Sequence variants of a minibinder against a ChsH2 OB-fold protein

The target is a ChsH2 C-terminal OB-fold domain-containing protein from Alphaproteobacteria.

Target sequence: MTDTGTEAQFLAYLSEGRFMLQRDPISGRAVFPPRLRMPGTGTPLGDWAEMSGRGTVHAVTIQQKRDAEARAIVLVDLEEGGRMLSQMSGVAADAVAIGDAVQARIVADAETPHVIFEPAGPGA

Starting binder sequence: GRRVEMRRDPASILTVRAEEDDGGRHEYQEYVIRAPSLPAQMEFVRALIAQSRNPFEKVVLQDALAFLERLAQ

A model of the two together, with the target as the first chain:
């Protein structure tokens, strides 16, 4: 079985406005990217759960291309476990810091559905 | 040709500047990559490589990963 099936399922959930990730049945932690088996242990993955969308910036890169606005690409530690590569939105790229609280937002009506993150703000 | 410059300071900031000027096509990319540790920085770069669909970007990031791996030795 290929990862294209689990990736397609992930994208189908996003198209419905649902941020769903598989959970490792051993640890209970969320898993990203979608896959048939856990890396390392080989445990089959079939249990999907809805994510709160809450997370913390683990790492950030500011990418600057010629004649374009800078982008903040982030690794986000999700509240439910797992770590997700995504982009920040709603904030200047150079203002994004490790440790920032963030909230996922689904871009469902794009050519390819995806998740982006926005600042959660103090007390969010 | 292609030029890639890399610099890592003790604050775990990796700066990568890459430029390619190829017969009227010019690509420039700069990455300022912050992570809490050298292993975390390598993890981040691996994730960036895996997601990228730009061949120039992939090569630059692969060079950055090799640089970080040498520092980890």
């Amino acid at each position: 079985m290929t990862d294209t099936g689990t990736e397609a399922q992930f994208l189908a959930y996003l198209s419905e406005g649902r941020f769903m990730l598989q959970r490792d049945p051993i640890s209970g932690r969320a898993v990203f990217p979608p896959r048939l088996r856990m890396p390392g242990t080989g445990t089959p993955l079939g249990d999907w759960a809805e994510m709160s969308g809450r997370g913390t910036v683990h790492a950030v890169t500011i990418q600057q291309k010629r004649d374009a606005e800078a982008r903040a690409i982030v690794l986000v530690d999700l509240e439910e476990g797992g770590r997700m590569l995504s982009q920040m939105s709603g904030v200047a790229a150079d203002a994004v810091a490790i440790g920032d609280a963030v909230q996922a937002r689904i871009v469902a009506d794009a050519e390819t559905p995806h998740v982006i993150f926005e600042p959660a703000g103090p007390g969010a | 040709g292609r030029r890639v410059e890399m610099r890592r300071d003790p604050a775990s900031i990796l700066t990568v500047r890459a430029e390619e000027d190829d017969g009227g096509r010019h690509e420039y990319q700069e990455y300022v990559i912050r992570a809490p540790s050298l292993p975390a920085q390598m993890e981040f770069v691996r994730a960036l490589i895996a997601q990228s669909r730009n061949p120039f970007e992939k090569v630059v990031l692969q060079d950055a990963l090799a640089f970080l791996e040498r520092l980890a030795q």

All structures here are computed, and every effect on binding is a prediction drawn from them rather than a measurement.

Relative to the starting binder, which is the initial reference, I33→Y/E43→K is likely a large setback. In the reference, I33 on binder strand 3 rests against target T61, and E43 on helix 1 forms a salt bridge with target R83. The variant cannot be placed reliably on the target. Tyrosine may crowd T61 and lysine may repel R83, but the two effects cannot be separated.

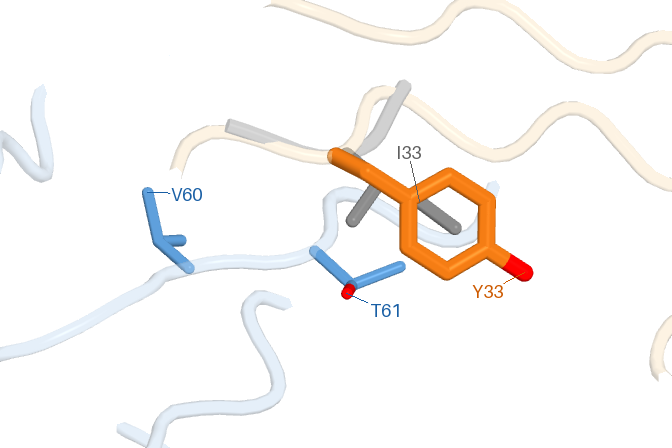
Binder I33→Y is shown with target V60 and T61, with the old side chain gray, the new one orange and target residues blue. Only one of the repeated predictions is pictured each time, with dashes for its possible hydrogen bonds; the description keeps to bonds found in a majority of the models.

The predicted outcome of A40→H is no real change in binding. On binder helix 1, alanine only grazes target H58, whereas histidine packs against it. Binder A47 and L48 both lose contact with target L85, which may offset the added packing.

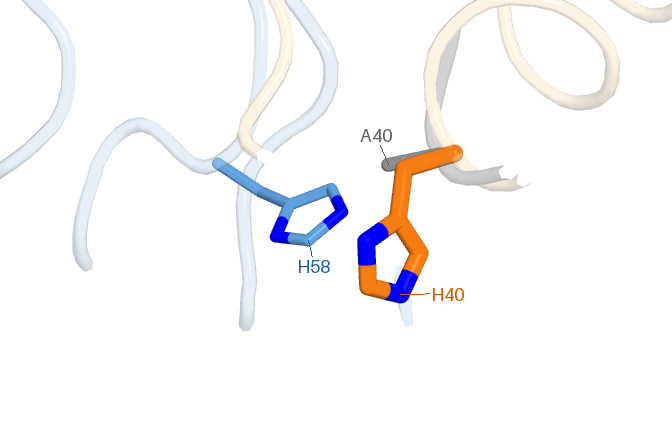
Binder A40→H is shown with target H58.

For the Y28→H variant, the modeled interface binds about as well as the reference. The tyrosine on binder strand 3 lies against target R66, while histidine is linked to that residue by a hydrogen bond between backbones. The exchange appears roughly even.

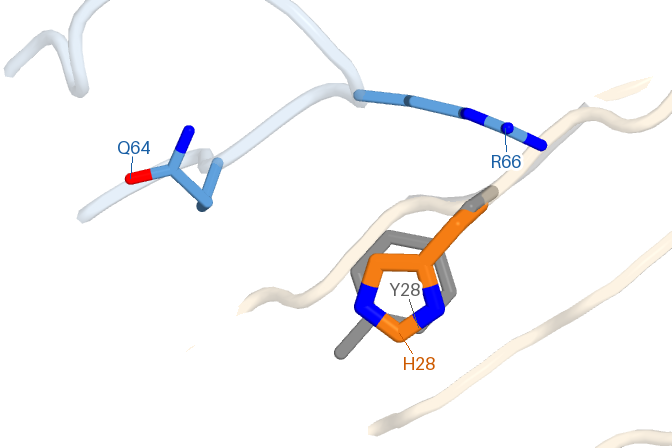
Binder Y28→H is shown with target Q64 and R66.

E57→K is likely a setback. The glutamate on binder helix 2 hydrogen-bonds to target Q63. Lysine gives up that bond and puts a positive charge near target K65, so repulsion plausibly contributes to the loss.

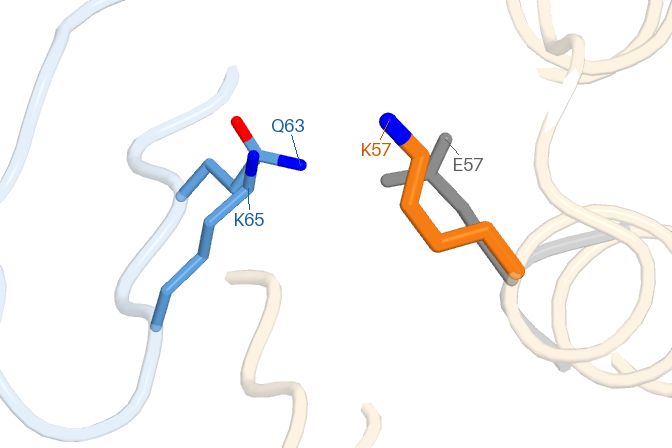
Binder E57→K is shown with target Q63 and K65.

The computed outcome of E43→Q is essentially unchanged binding. The salt bridge to target R83 becomes a hydrogen bond from a neutral amide of similar size, which suggests that binder position 43 does not need a negative charge.

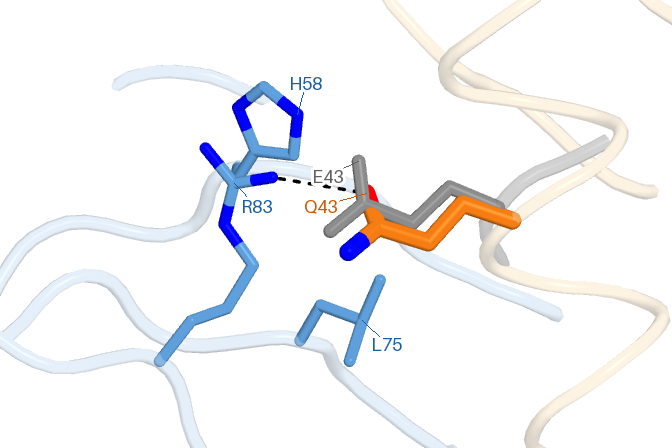
Binder E43→Q is shown with target H58, L75 and R83.

For the E57→D variant, the interface is predicted to bind better. Aspartate keeps the negative charge on a side chain one carbon shorter, and trades the hydrogen bond to target Q63 for a salt bridge with target K65. This pairing appears to outweigh the loss of packing between binder Q29 and the same lysine, and it fits the poor result with a positive charge at position 57. The variant becomes the reference.

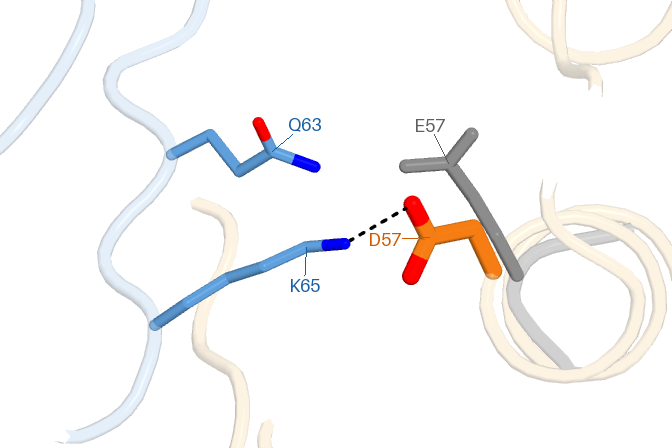
Binder E57→D is shown with target Q63 and K65.

H26→D/R34→M is likely a wash. Both positions lie on binder strand 3. Residue 26 has only marginal contact with target R66 in either form, so the new acid gains no salt bridge. Methionine at 34 keeps the backbone hydrogen bond and packing with target V60 and also reaches target I62, without evident benefit to the variant.

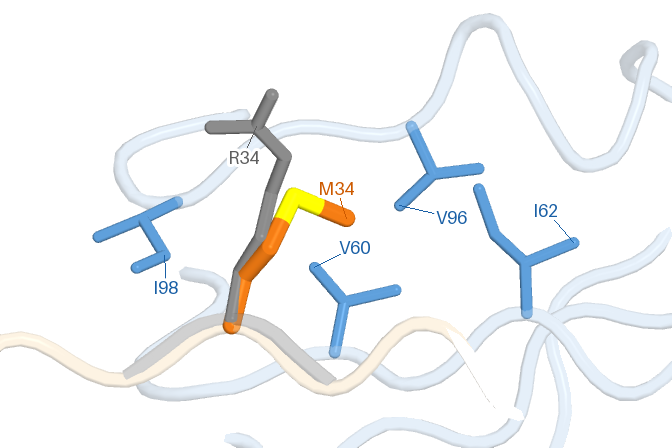
Binder R34→M is shown with target V60, I62, V96 and I98.

The expected outcome of Y31→S is little change in binding. Tyrosine on binder strand 3 packs against target Q63 and hydrogen-bonds to it, while the small serine only brushes target T61, I62 and Q63. Binder Q29 gains packing against Q63, but binder Y28, V32 and A47 lose interactions with target R66, T61 and L85, respectively. The contacts do not explain why these losses cost so little.

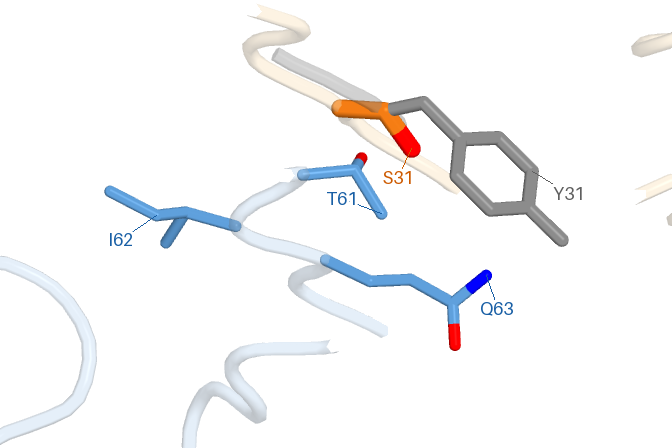
Binder Y31→S is shown with target T61, I62 and Q63.

For the E43→I variant, the modeled interface binds much as before. Glutamate lies against target L75 and R83 and pairs with the arginine's charge, whereas isoleucine makes no consistent contact with the target. Together with the glutamine result, this suggests that the salt bridge is dispensable.

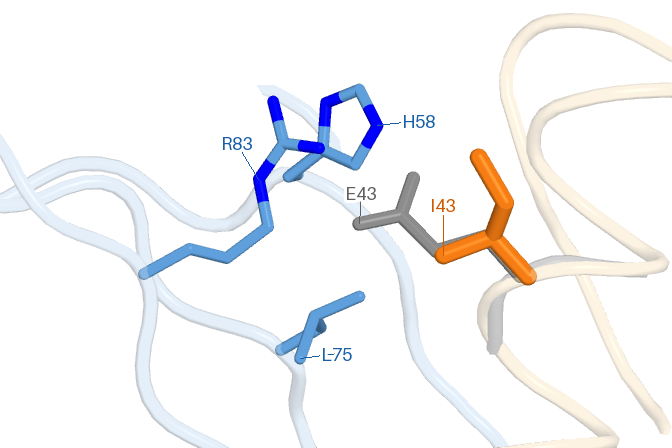
Binder E43→I is shown with target H58, L75 and R83.

Q29→V is likely an improvement. Glutamine on binder strand 3 makes only glancing contact with target Q63, Q64 and K65, while valine packs against Q63 and K65. Neighboring binder Y28 also gains packing against K65, though it loses its backbone hydrogen bond to target R66. Valine favors strand conformations and may offer a compact nonpolar surface to the carbon stems of these long polar side chains. The new reference carries V29 with D57.

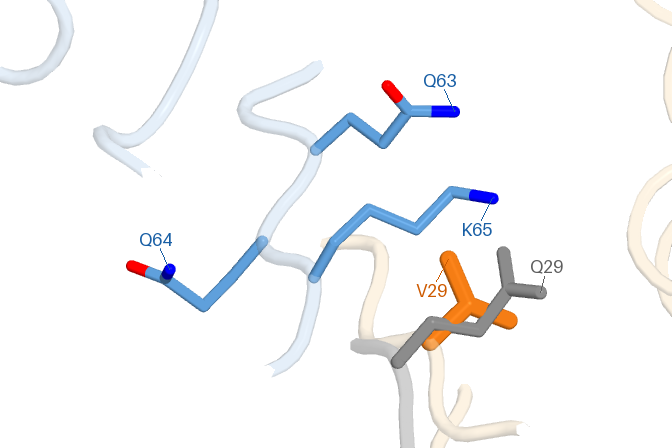
Binder Q29→V is shown with target Q63, Q64 and K65.

The predicted outcome of Y28→E/D57→W is a loss of binding. Glutamate at 28 still lies against target R66 but no longer against target K65. Tryptophan at 57 replaces the salt bridge with packing against target Q63 and K65. Binder V29 also loses its packing with K65, while binder R34 gains a hydrogen bond to the backbone of target V96. Disruption around K65 is a plausible cause, although neither change can be blamed alone.

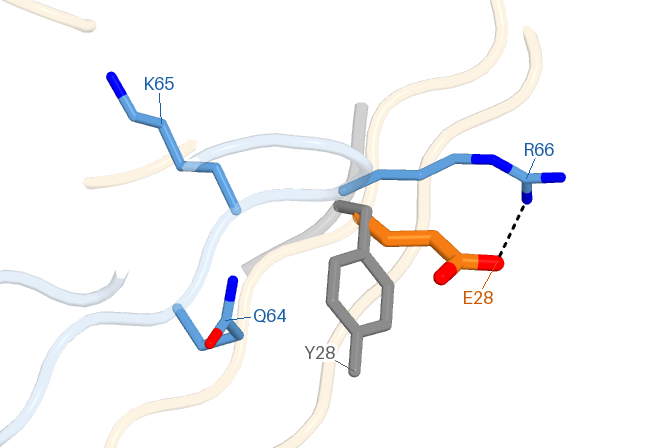
Binder Y28→E is shown with target Q64, K65 and R66.

For the A35→S variant, the interface is expected to bind no differently. Alanine in this binder loop skims target H58, A59 and I98, and serine skims only the latter two. The added hydroxyl gains no hydrogen bond to the target.

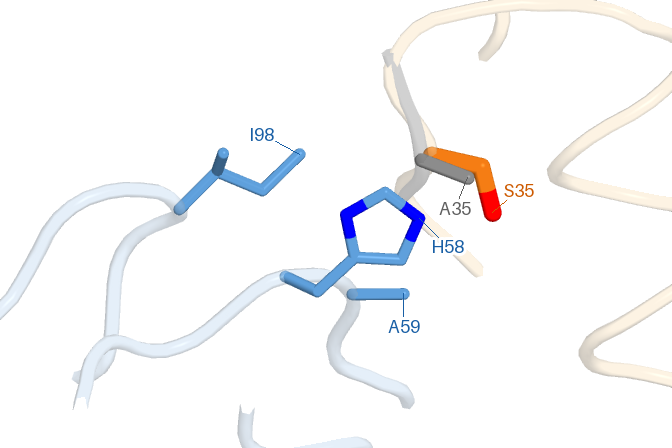
Binder A35→S is shown with target H58, A59 and I98.

A40→I is likely neutral. Like histidine at this binder position, isoleucine turns a faint contact with target H58 into packing. Neither improves predicted binding, so extra bulk against H58 seems to be worth little.

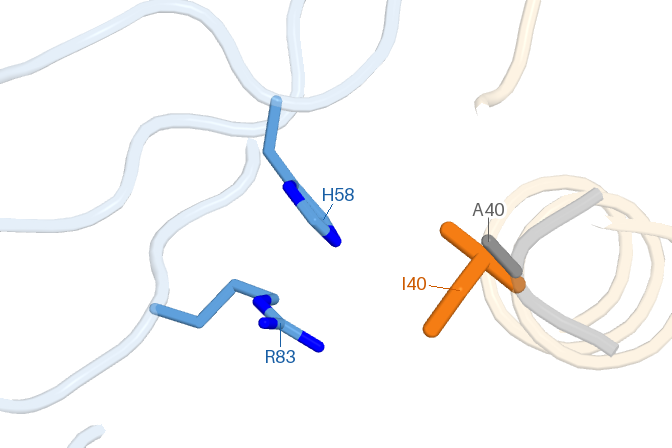
Binder A40→I is shown with target H58 and R83.

The computed outcome of S12→G/F44→A is a gain in binding. Position 12 on binder strand 2 has no consistent target contact before or after. Phenylalanine on helix 1 packs against target A59, V60, T61, V74, L75 and L85, whereas alanine only just reaches A59 and L75. Binder A40 gains packing against target H58, while binder V32 loses a hydrogen bond to target T61 and binder R34 loses packing against target V60. The contacts do not account for the gain. Removing the ring might let the helix settle more comfortably, but neither change is tested alone. Both enter the reference.

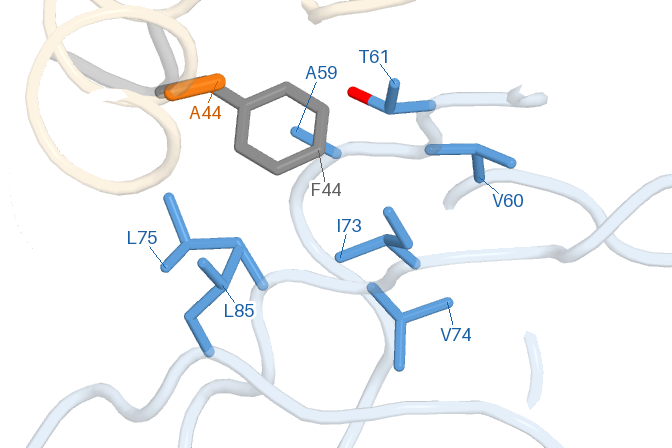
Binder F44→A is shown with target A59, V60, T61, I73, V74, L75 and L85.

For the E30→D variant, predicted binding stays about level. Either residue on binder strand 3 forms a main-chain hydrogen bond with the backbone of target Q64, an interaction that should depend little on side-chain length.

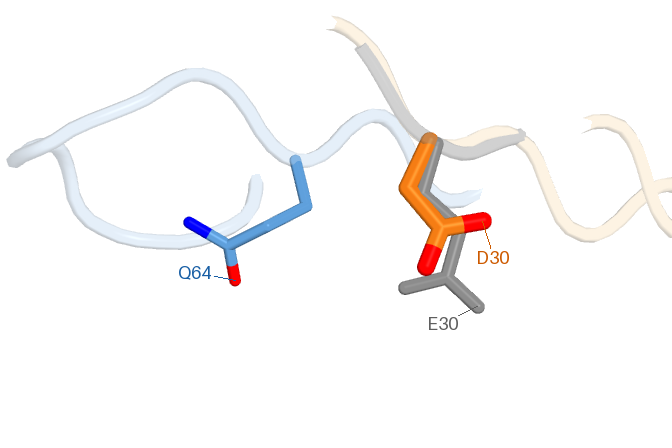
Binder E30→D is shown with target Q64.

V32→L is likely a wash. The backbone pairing between this residue of binder strand 3 and target I62 persists, and the larger leucine adds no new packing against the target.

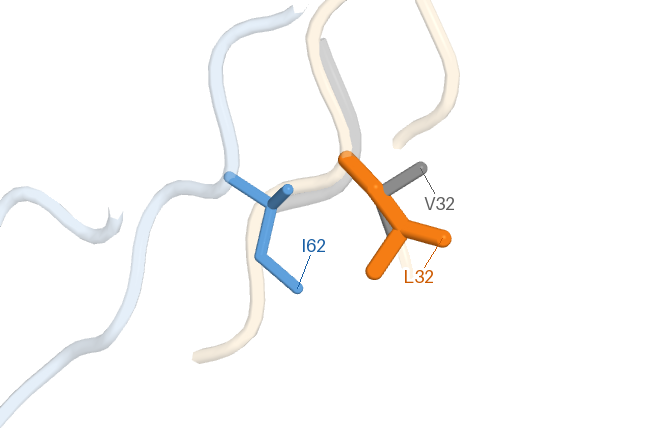
Binder V32→L is shown with target I62.

The modeled outcome of Y31→M/A47→L is no appreciable change in binding. Methionine makes only light contact, giving up the tyrosine's packing against target T61 and Q63 and its hydrogen bond to Q63. On binder helix 1, leucine at 47 meets target L75, whereas alanine meets target L85. Binder A40 and E43 lose packing against target H58 and L75, respectively. The two changes could offset each other, though the earlier serine variant also suggests that Y31 is replaceable.

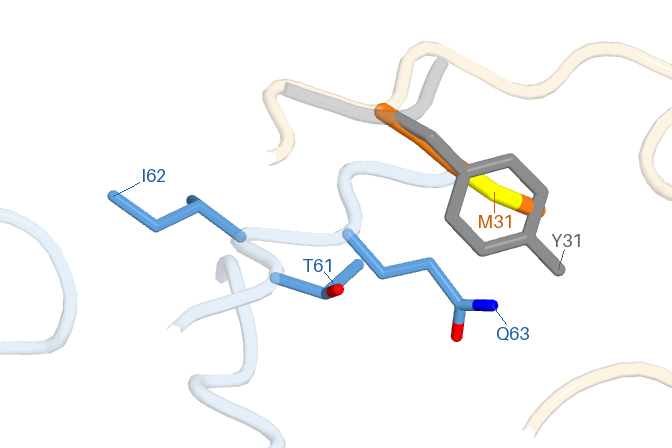
Binder Y31→M is shown with target T61, I62 and Q63.

For the V29→L variant, the interface is predicted to bind about equally well. Leucine packs against target Q63 and K65 just as valine does. This suggests that nonpolar contact matters more at binder position 29 than valine's particular shape or strand preference. The reference keeps valine.

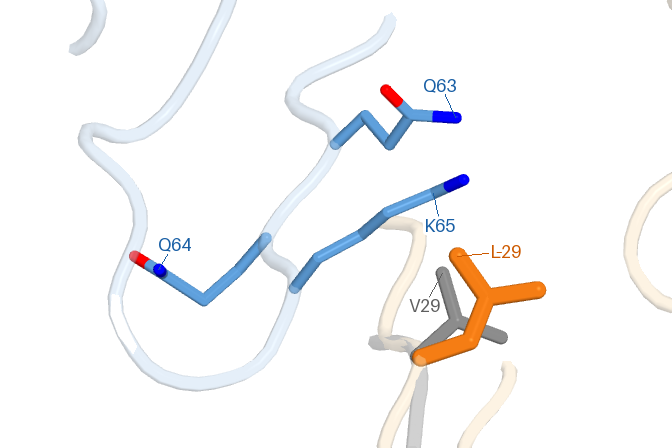
Binder V29→L is shown with target Q63, Q64 and K65.

The best design overall carries S12→G/Q29→V/F44→A/E57→D. It is predicted to bind far better than the starting binder, and its interface is modeled with confidence.

Final binder sequence: GRRVEMRRDPAGILTVRAEEDDGGRHEYVEYVIRAPSLPAQMEAVRALIAQSRNPFDKVVLQDALAFLERLAQ

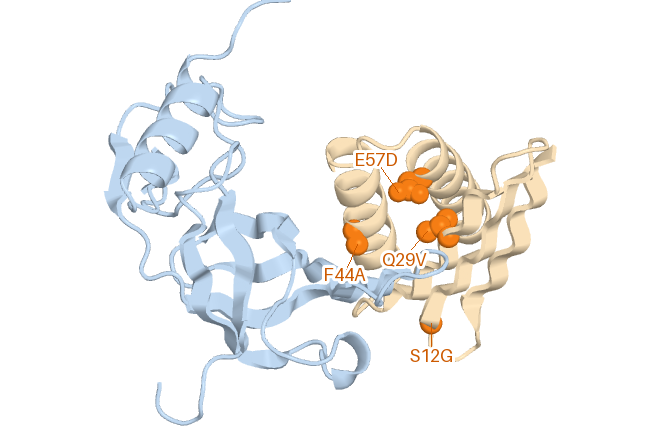
The final complex is shown with the target pale blue, the binder pale orange and the side chains that differ from the start as orange spheres.

The predictions favor a binder that pairs a strand with the target's own, joining the backbones of binder residues 30, 32 and 34 to target Q64, I62 and V60. These bonds survive the side-chain replacements tried at those positions. Alongside them, binder Y28 lies against target K65 and R66, binder Y31 and I33 against target T61, and binder P36 and A40 against target H58. Helix 1 covers the nonpolar target residues I73, L75 and L85 through binder E43, A47, L48 and Q51. Alanine is favored over phenylalanine at binder position 44, with the caveat that it is seen only together with glycine at 12.

The clearest side-chain preferences center on target Q63 and K65, where the predictions favor an aliphatic residue, valine or leucine, at binder position 29 and a short acid, aspartate, at 57. Binder positions 31 and 43 tolerate the loss of their polar contacts, and added bulk at 40 brings no predicted benefit. The changes to avoid are lysine at 57, glutamate at 28 combined with tryptophan at 57, and above all tyrosine at 33 combined with lysine at 43.